The target is 4-carboxymuconolactone decarboxylase.

Target sequence: MTQTLESTERVKIYKAFPEFYDAMMNLSATSAKDFDHTIGELVKIRASQINRCGFCLDMHARDARKQGETEQRLALIAAWEEAGDLFTEREQAALALTEAVTEINRGPVSDDVYERAAAVFSERELSQLIAMIVTINAWNRINVTVKMPFPRR

Starting nanobody, numbered sequentially rather than by an antibody scheme: QVQLVESGGGLVQPGGSLRLSCAASGFEEPYYSFTYMGWFRQAPGQGLEAVAAISGFDGRTYYADSVKGRFTISRDNSKNTLYLQMNSLRAEDTAVYYCAAELFDDDSPPIVFDYWGQGTLVTVSS

Predicted structure:
Amino acid sequence: MTQTLESTERVKIYKAFPEFYDAMMNLSATSAKDFDHTIGELVKIRASQINRCGFCLDMHARDARKQGETEQRLALIAAWEEAGDLFTEREQAALALTEAVTEINRGPVSDDVYERAAAVFSERELSQLIAMIVTINAWNRINVTVKMPFPRR
Amino acid sequence: QVQLVESGGGLVQPGGSLRLSCAASGFEEPYYSFTYMGWFRQAPGQGLEAVAAISGFDGRTYYADSVKGRFTISRDNSKNTLYLQMNSLRAEDTAVYYCAAELFDDDSPPIVFDYWGQGTLVTVSS
């Protein structure tokens, strides 16, 4: 008899394809090495909001709090354009680039968004910022696709 | 249940190297990849000192000033193993070294480590 499976659980890539999962962890580490952690968490949180990844959003909000991020800044990431100088110019430039790259299928990364970031990040920092945005977007796709749960507290 | 087991301690001469390992088990859920893990040490008659930690979120590492440039923390998620590579060892590095892991649902700063290994002794002596 062929077994019919009715399951709410999707594949667990961390168990079934661990070498890919490890490669993703290495991309995370490489993109973040020596990069401003505060900006890195803002990027990851904003991308995760846009991509509606609950697992990633929960994790990065938690990590940001552990590193001293305030509840006010966390609450206002999604509306950073309304937050004035609550976010620095480097943070605003990073958030703008994050939104443009995350929404790549809706339009180009405009010259003004790119140049804003290029004005406040070195070539190496900007390269890491782009890599970090790409990497978190990949995590968002993985975790949304497999419906990765987050813990209830 | 979460278990952490250290190995790799021993006697080494000043200037030598050792690699500590910490085998982790009981981390079956996906969150084990996204926890903080770290190494702590306690010299005889001294308090517990944080040596190094690594973020499961992005691999960011943290080191005590006393070990920067000499020690390297790393994590192999495929083997559920945490490592501490100790180079240029000094007599003051003599201590029992403990592996520790954070409970993944703790949002409080600073980082709080809830699970601990039994310790492995490192002795640096001529």

Every structure and binding verdict here is computed, not measured.

Round 1 makes L103D, F104Y and P110E in the binder's CDR3. The way I see it, the trio is a predicted gain for binding. Leu103 and Pro110 have no settled contacts, whereas Asp103 and Glu110 form backbone hydrogen bonds with target Arg62 and Lys66, respectively. Tyr104 keeps the phenylalanine's contacts with target Arg62 and Pro151, and binder Asp106 gains a salt bridge to Lys66. Extra negative charge probably suits this basic patch, though no mutation is isolated. This design becomes the template.

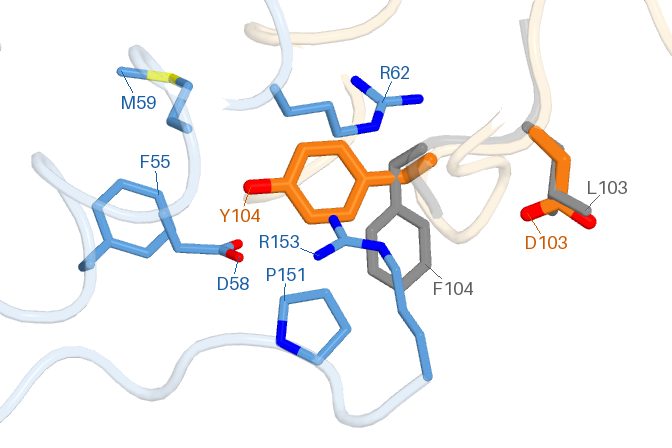
F104Y and L103D near target Arg62 and Pro151, with old side chains gray, new ones orange and target residues blue. Each close-up shows one of several predicted models, with close polar atoms joined by dashes; the text counts only contacts that most of the models share.

Round 2 is the variant S33R, Y104T and I111T. Predicted verdict: destabilizing for binding. Arg33 reaches target Tyr14 and Tyr21, but Thr104 gives up the backbone bond to target Arg62 and the packing against Pro151, while Thr111 only grazes target Lys66. The small threonines seem to lose more than the arginine adds.

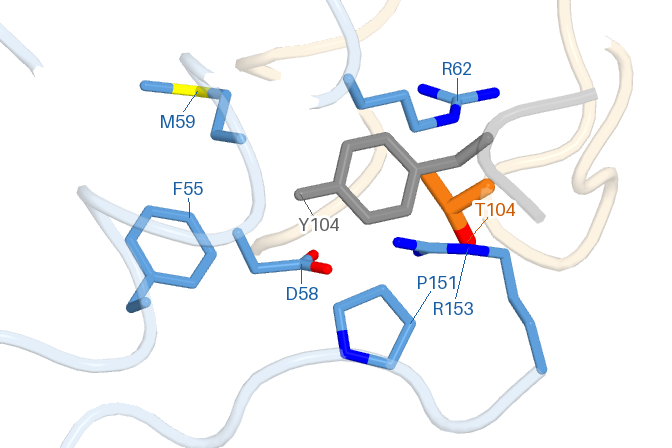
Y104T beside target Arg62, Pro151 and Arg153.

With P30A and D58F in round 3, the binder's predicted affinity falls. Ala30 retains target Tyr14 but loses Met148. In CDR2, Phe58 escapes the like charge of target Glu41 and lies against Lys44 and His60, at the price of the aspartate's salt bridge to Lys44. Either lost interaction could account for the drop.

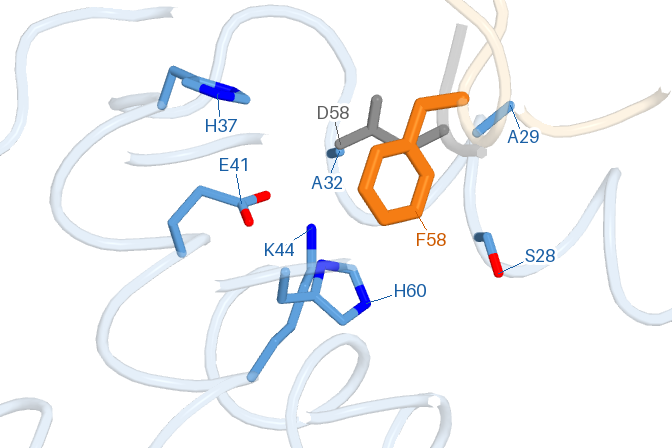
D58F among target Glu41, Lys44 and His60.

Per the computation in round 4, Y31W with I111Q appears to compromise binding. In CDR1, Trp31 still rests against target Phe55 and Pro151, but lacks the tyrosine's hydrogen bond to the Pro149 backbone. Gln111 loses the isoleucine's packing against target Lys66. A lysine has a hydrocarbon stem as well as a charge, which may favor a nonpolar neighbor.

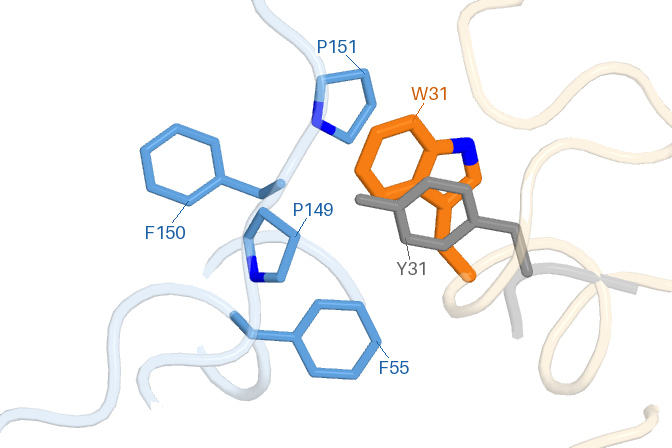
Y31W against target Phe55, Pro149 and Pro151.

Round 5 logs Y36T, Y104E and V112Q. Predicted affinity: worsened. Thr36 drops the tyrosine's contacts with target Asp63 and Gln67. Glu104 gains a salt bridge to target Arg62 but no longer covers Pro151, and position 112 stays peripheral. Binder Ser108 and Glu110 also lose backbone bonds to target Lys66, so a new charge pair apparently cannot offset the combined losses.

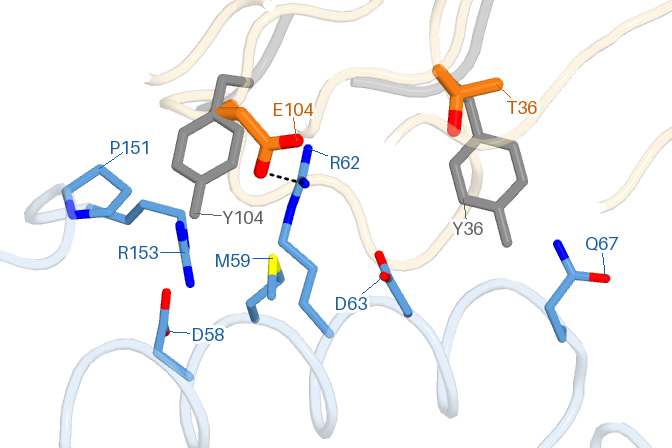
Y104E and Y36T with target Arg62, Asp63, Gln67 and Pro151.

On the round 6 prediction, Y36P and F57Y would leave binding about the same. Tyr57 sits where the phenylalanine does, among target Ser28, Lys44, Met59, His60 and Trp139. Pro36 abandons target Asp63 and Gln67 with little net effect, suggesting that those contacts are dispensable. The template is unchanged.

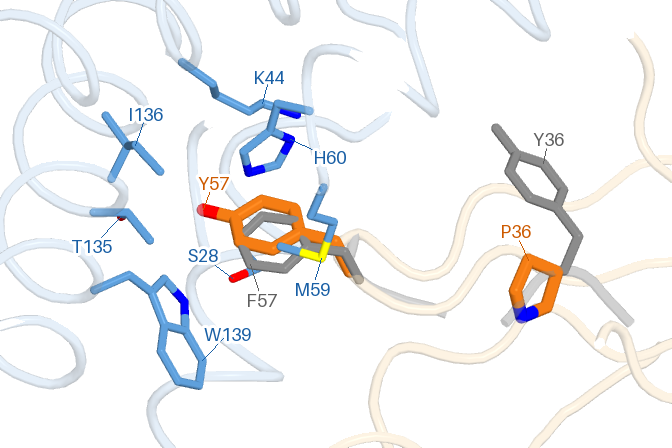
F57Y and Y36P, with target Lys44, Met59, His60 and Trp139 drawn.

Round 7 tries Y31N and Y104V, which I read as a predicted loss for binding. Asn31 leaves the tyrosine's site for target Tyr21, and Val104 keeps its backbone bond to target Arg62 but loses Pro151. The binder shifts, bringing its Tyr32 into contact and pulling its Phe34 off target Phe55 and Met59. The two replaced rings may help hold it in position.

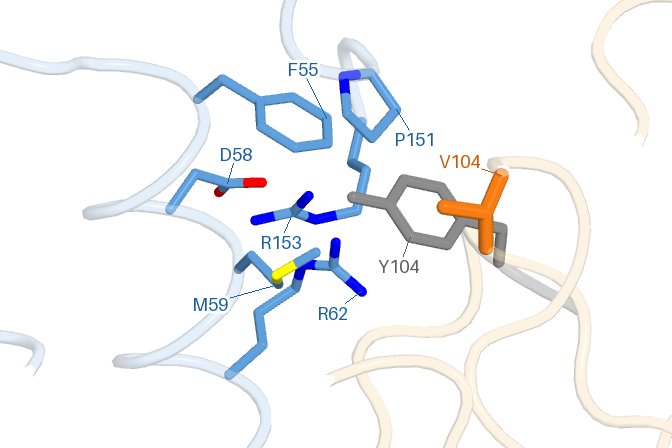
Y104V near target Arg62 and Pro151.

Round 8 enters S33K and E102R. Computed verdict: strongly destabilizing for binding. In the template, Ser33 just brushes target Met25, while Glu102 forms salt bridges with target Arg62 and Lys66. The variant cannot be placed reliably, so its contacts are unknown. Repulsion between Arg102 and those basic residues is a plausible cause, though Lys33 may contribute.

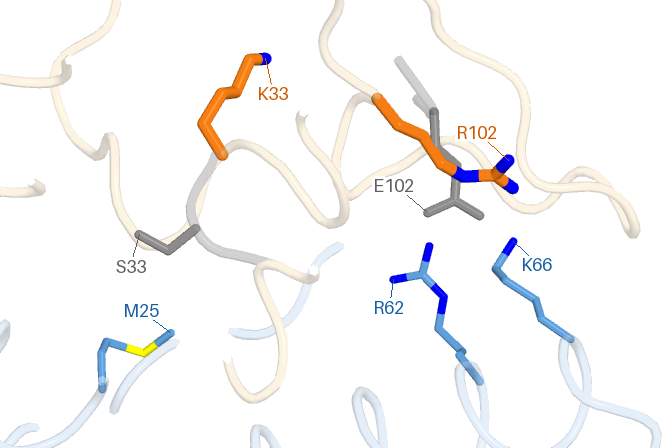
E102R and S33K with target Met25, Arg62 and Lys66.

With R60K and E102D in round 9, modelled affinity stays about where it is. Lys60 still leans on target His37, without the arginine's hydrogen bond to the Phe35 backbone. The shorter Asp102 keeps the salt bridge to target Arg62 and loses Lys66. Preserving both charges may be enough here. Neither mutation is carried forward.

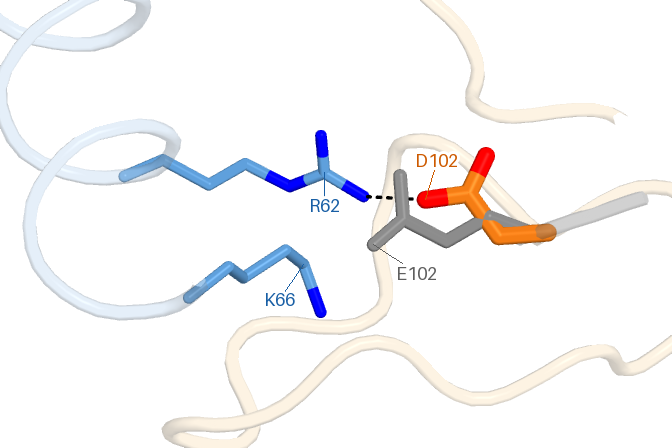
E102D beside target Arg62 and Lys66.

Per the round 10 prediction, P109Y with I111N appears to weaken binding. Tyr109 packs against target Arg65, which the proline hardly reaches, but Asn111 lets go of target Lys66. Binder Glu102 also loses its packing on that lysine, and Asp106 its salt bridge. The loosening around Lys66 probably outweighs the added ring.

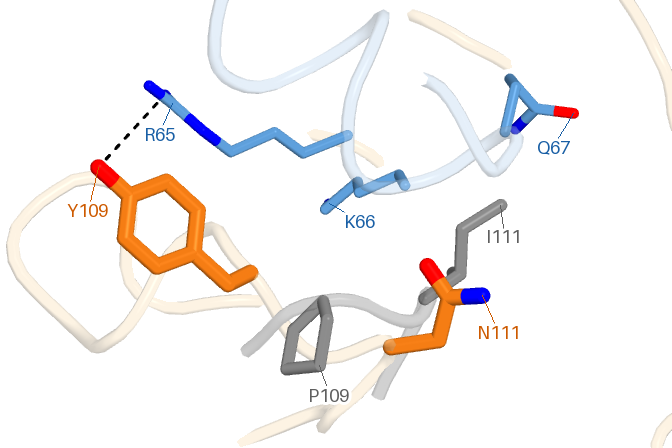
P109Y and I111N near target Arg65, Lys66 and Gln67.

Round 11 logs D105Y and D114Q. Expected affinity: improved. Asp105 only skims target Pro151 and Arg153, whereas Tyr105 packs against the proline and makes a backbone hydrogen bond with the arginine. Aromatic rings stack well on proline, making this the likelier source of the gain. Position 114 has no lasting contact either way, though removing its charge could matter. Both mutations join the template.

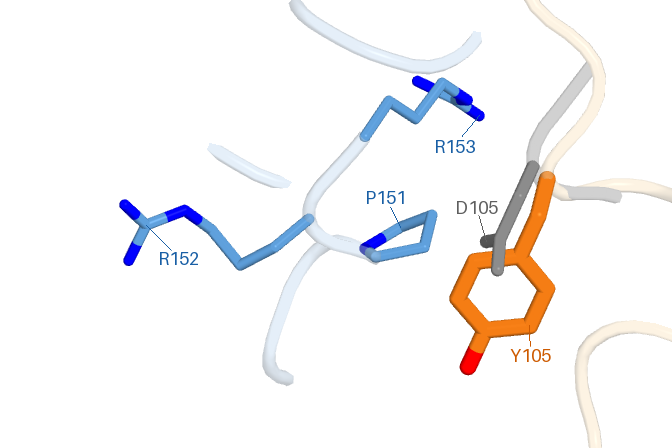
D105Y alongside target Pro151, Arg152 and Arg153.

On the round 12 prediction, F34S, R60N and Y105E would make binding much weaker. Binder Phe34 spans a hydrophobic patch of target Tyr21, Met25, Phe55 and Met59, and serine retains only Met59. Glu105 forfeits the tyrosine's packing and backbone bond, despite a charge that complements target Arg153. Asn60 hydrogen-bonds to target His37, which seems poor compensation for two missing rings.

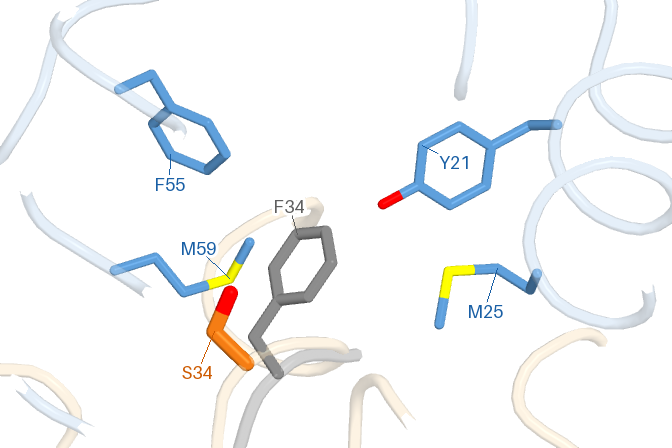
F34S among target Tyr21, Met25, Phe55 and Met59.

Round 13 makes Y36H and D107Q, and as I see it the pair is a predicted loss. His36 lacks the tyrosine's hydrogen bonds to target Asp63 and Gln67. Gln107 stays against target Arg153 but loses the salt bridge to Arg65, and binder Tyr105 loses its backbone bond to Arg153. Since round 6 tolerates proline at 36, I suspect the CDR3 change.

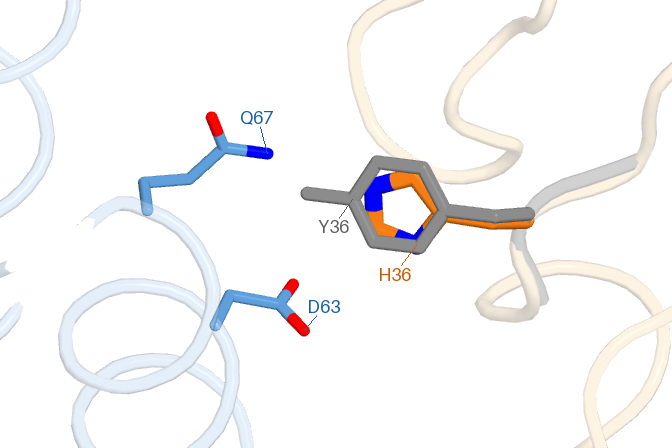
Y36H near target Asp63 and Gln67.

Round 14 is the variant Y31L and E102W. Predicted verdict: severely destabilizing for binding. It removes the ring and hydroxyl that engage target Phe55, Pro151 and Pro149, along with the acid that pairs with target Arg62 and Lys66. No trustworthy bound structure emerges, so there are no new contacts to explain the result.

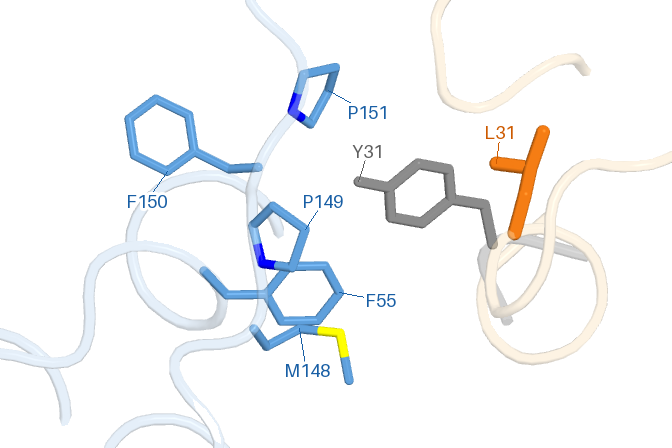
Y31L with target Phe55, Pro149 and Pro151.

With Y36Q and G59D in round 15, predicted affinity rises. Gln36 gives up the tyrosine's hydrogen bonds to target Asp63 and Gln67, and Asp59 makes only glancing contact with target Ala29, where glycine has no steady partner. The contacts do not explain the gain. Both mutations enter the template.

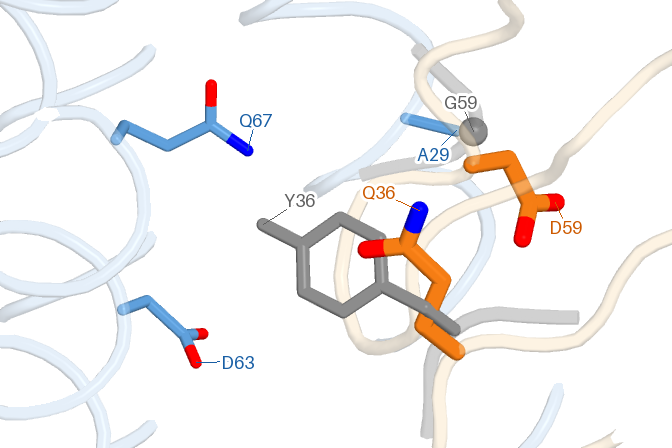
Y36Q and G59D with target Ala29, Asp63 and Gln67.

Per the computation in round 16, Y31N, P109Q and I111Q appear to compromise binding badly. Asn31 loses target Phe55, Pro149 and Pro151, Gln111 loses target Lys66, and position 109 remains marginal. Binder Asp103 and Tyr104 also lose their backbone bonds to the target. Removing packing from both CDR1 and CDR3 may unsettle the nearby hydrogen bonds.

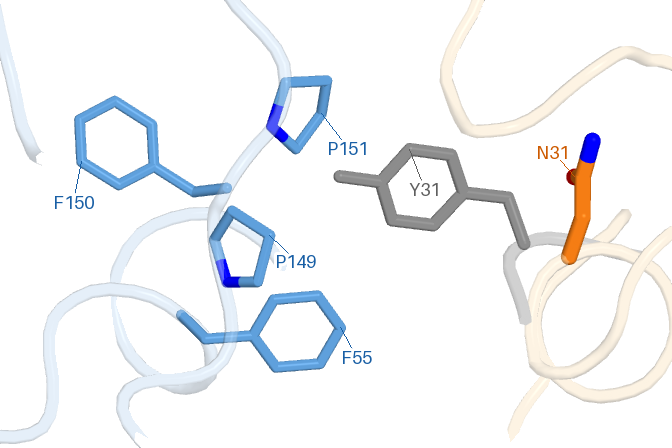
Y31N near target Phe55, Pro149 and Pro151.

The best design is the round 15 template, carrying Y36Q, G59D, L103D, F104Y, D105Y, P110E and D114Q. It is predicted to bind far better than the start, with a confidently modelled interface.

Final sequence: QVQLVESGGGLVQPGGSLRLSCAASGFEEPYYSFTQMGWFRQAPGQGLEAVAAISGFDDRTYYADSVKGRFTISRDNSKNTLYLQMNSLRAEDTAVYYCAAEDYYDDSPEIVFQYWGQGTLVTVSS

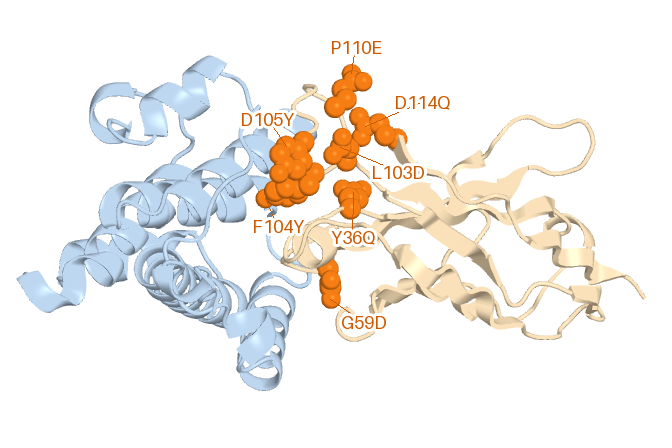
The final complex, with the target pale blue, the binder pale orange and side chains that differ from the start as orange spheres.

The predictions favor a binder with aromatic side chains on the target's nonpolar surfaces. Binder Tyr31 covers target Phe55 and Pro151 while hydrogen-bonding to the Pro149 backbone, and binder Phe34 fills the patch around target Tyr21, Met25 and Met59. Binder position 57 accepts phenylalanine or tyrosine near target His60 and Trp139, and tyrosines at 104 and 105 both lie against target Pro151.

They also favor an acidic CDR3 facing target Arg62, Arg65 and Lys66. On the binder, that means glutamate or aspartate at 102, aspartates at 106 and 107, intact backbone hydrogen bonds along the loop, and nonpolar Ile111 against the lysine. In CDR2, binder Asp58 pairs with target Lys44, while CDR1 position 36 does not need its tyrosine.

The changes to avoid, as inferred from mutations made in combination, are a basic or bulky residue at binder position 102, a polar one at 111, replacement of Tyr31, and loss of the rings at 34, 104 or 105. Even beside the target's arginines, the predictions favor designs that keep those rings over designs that trade them for more negative charge.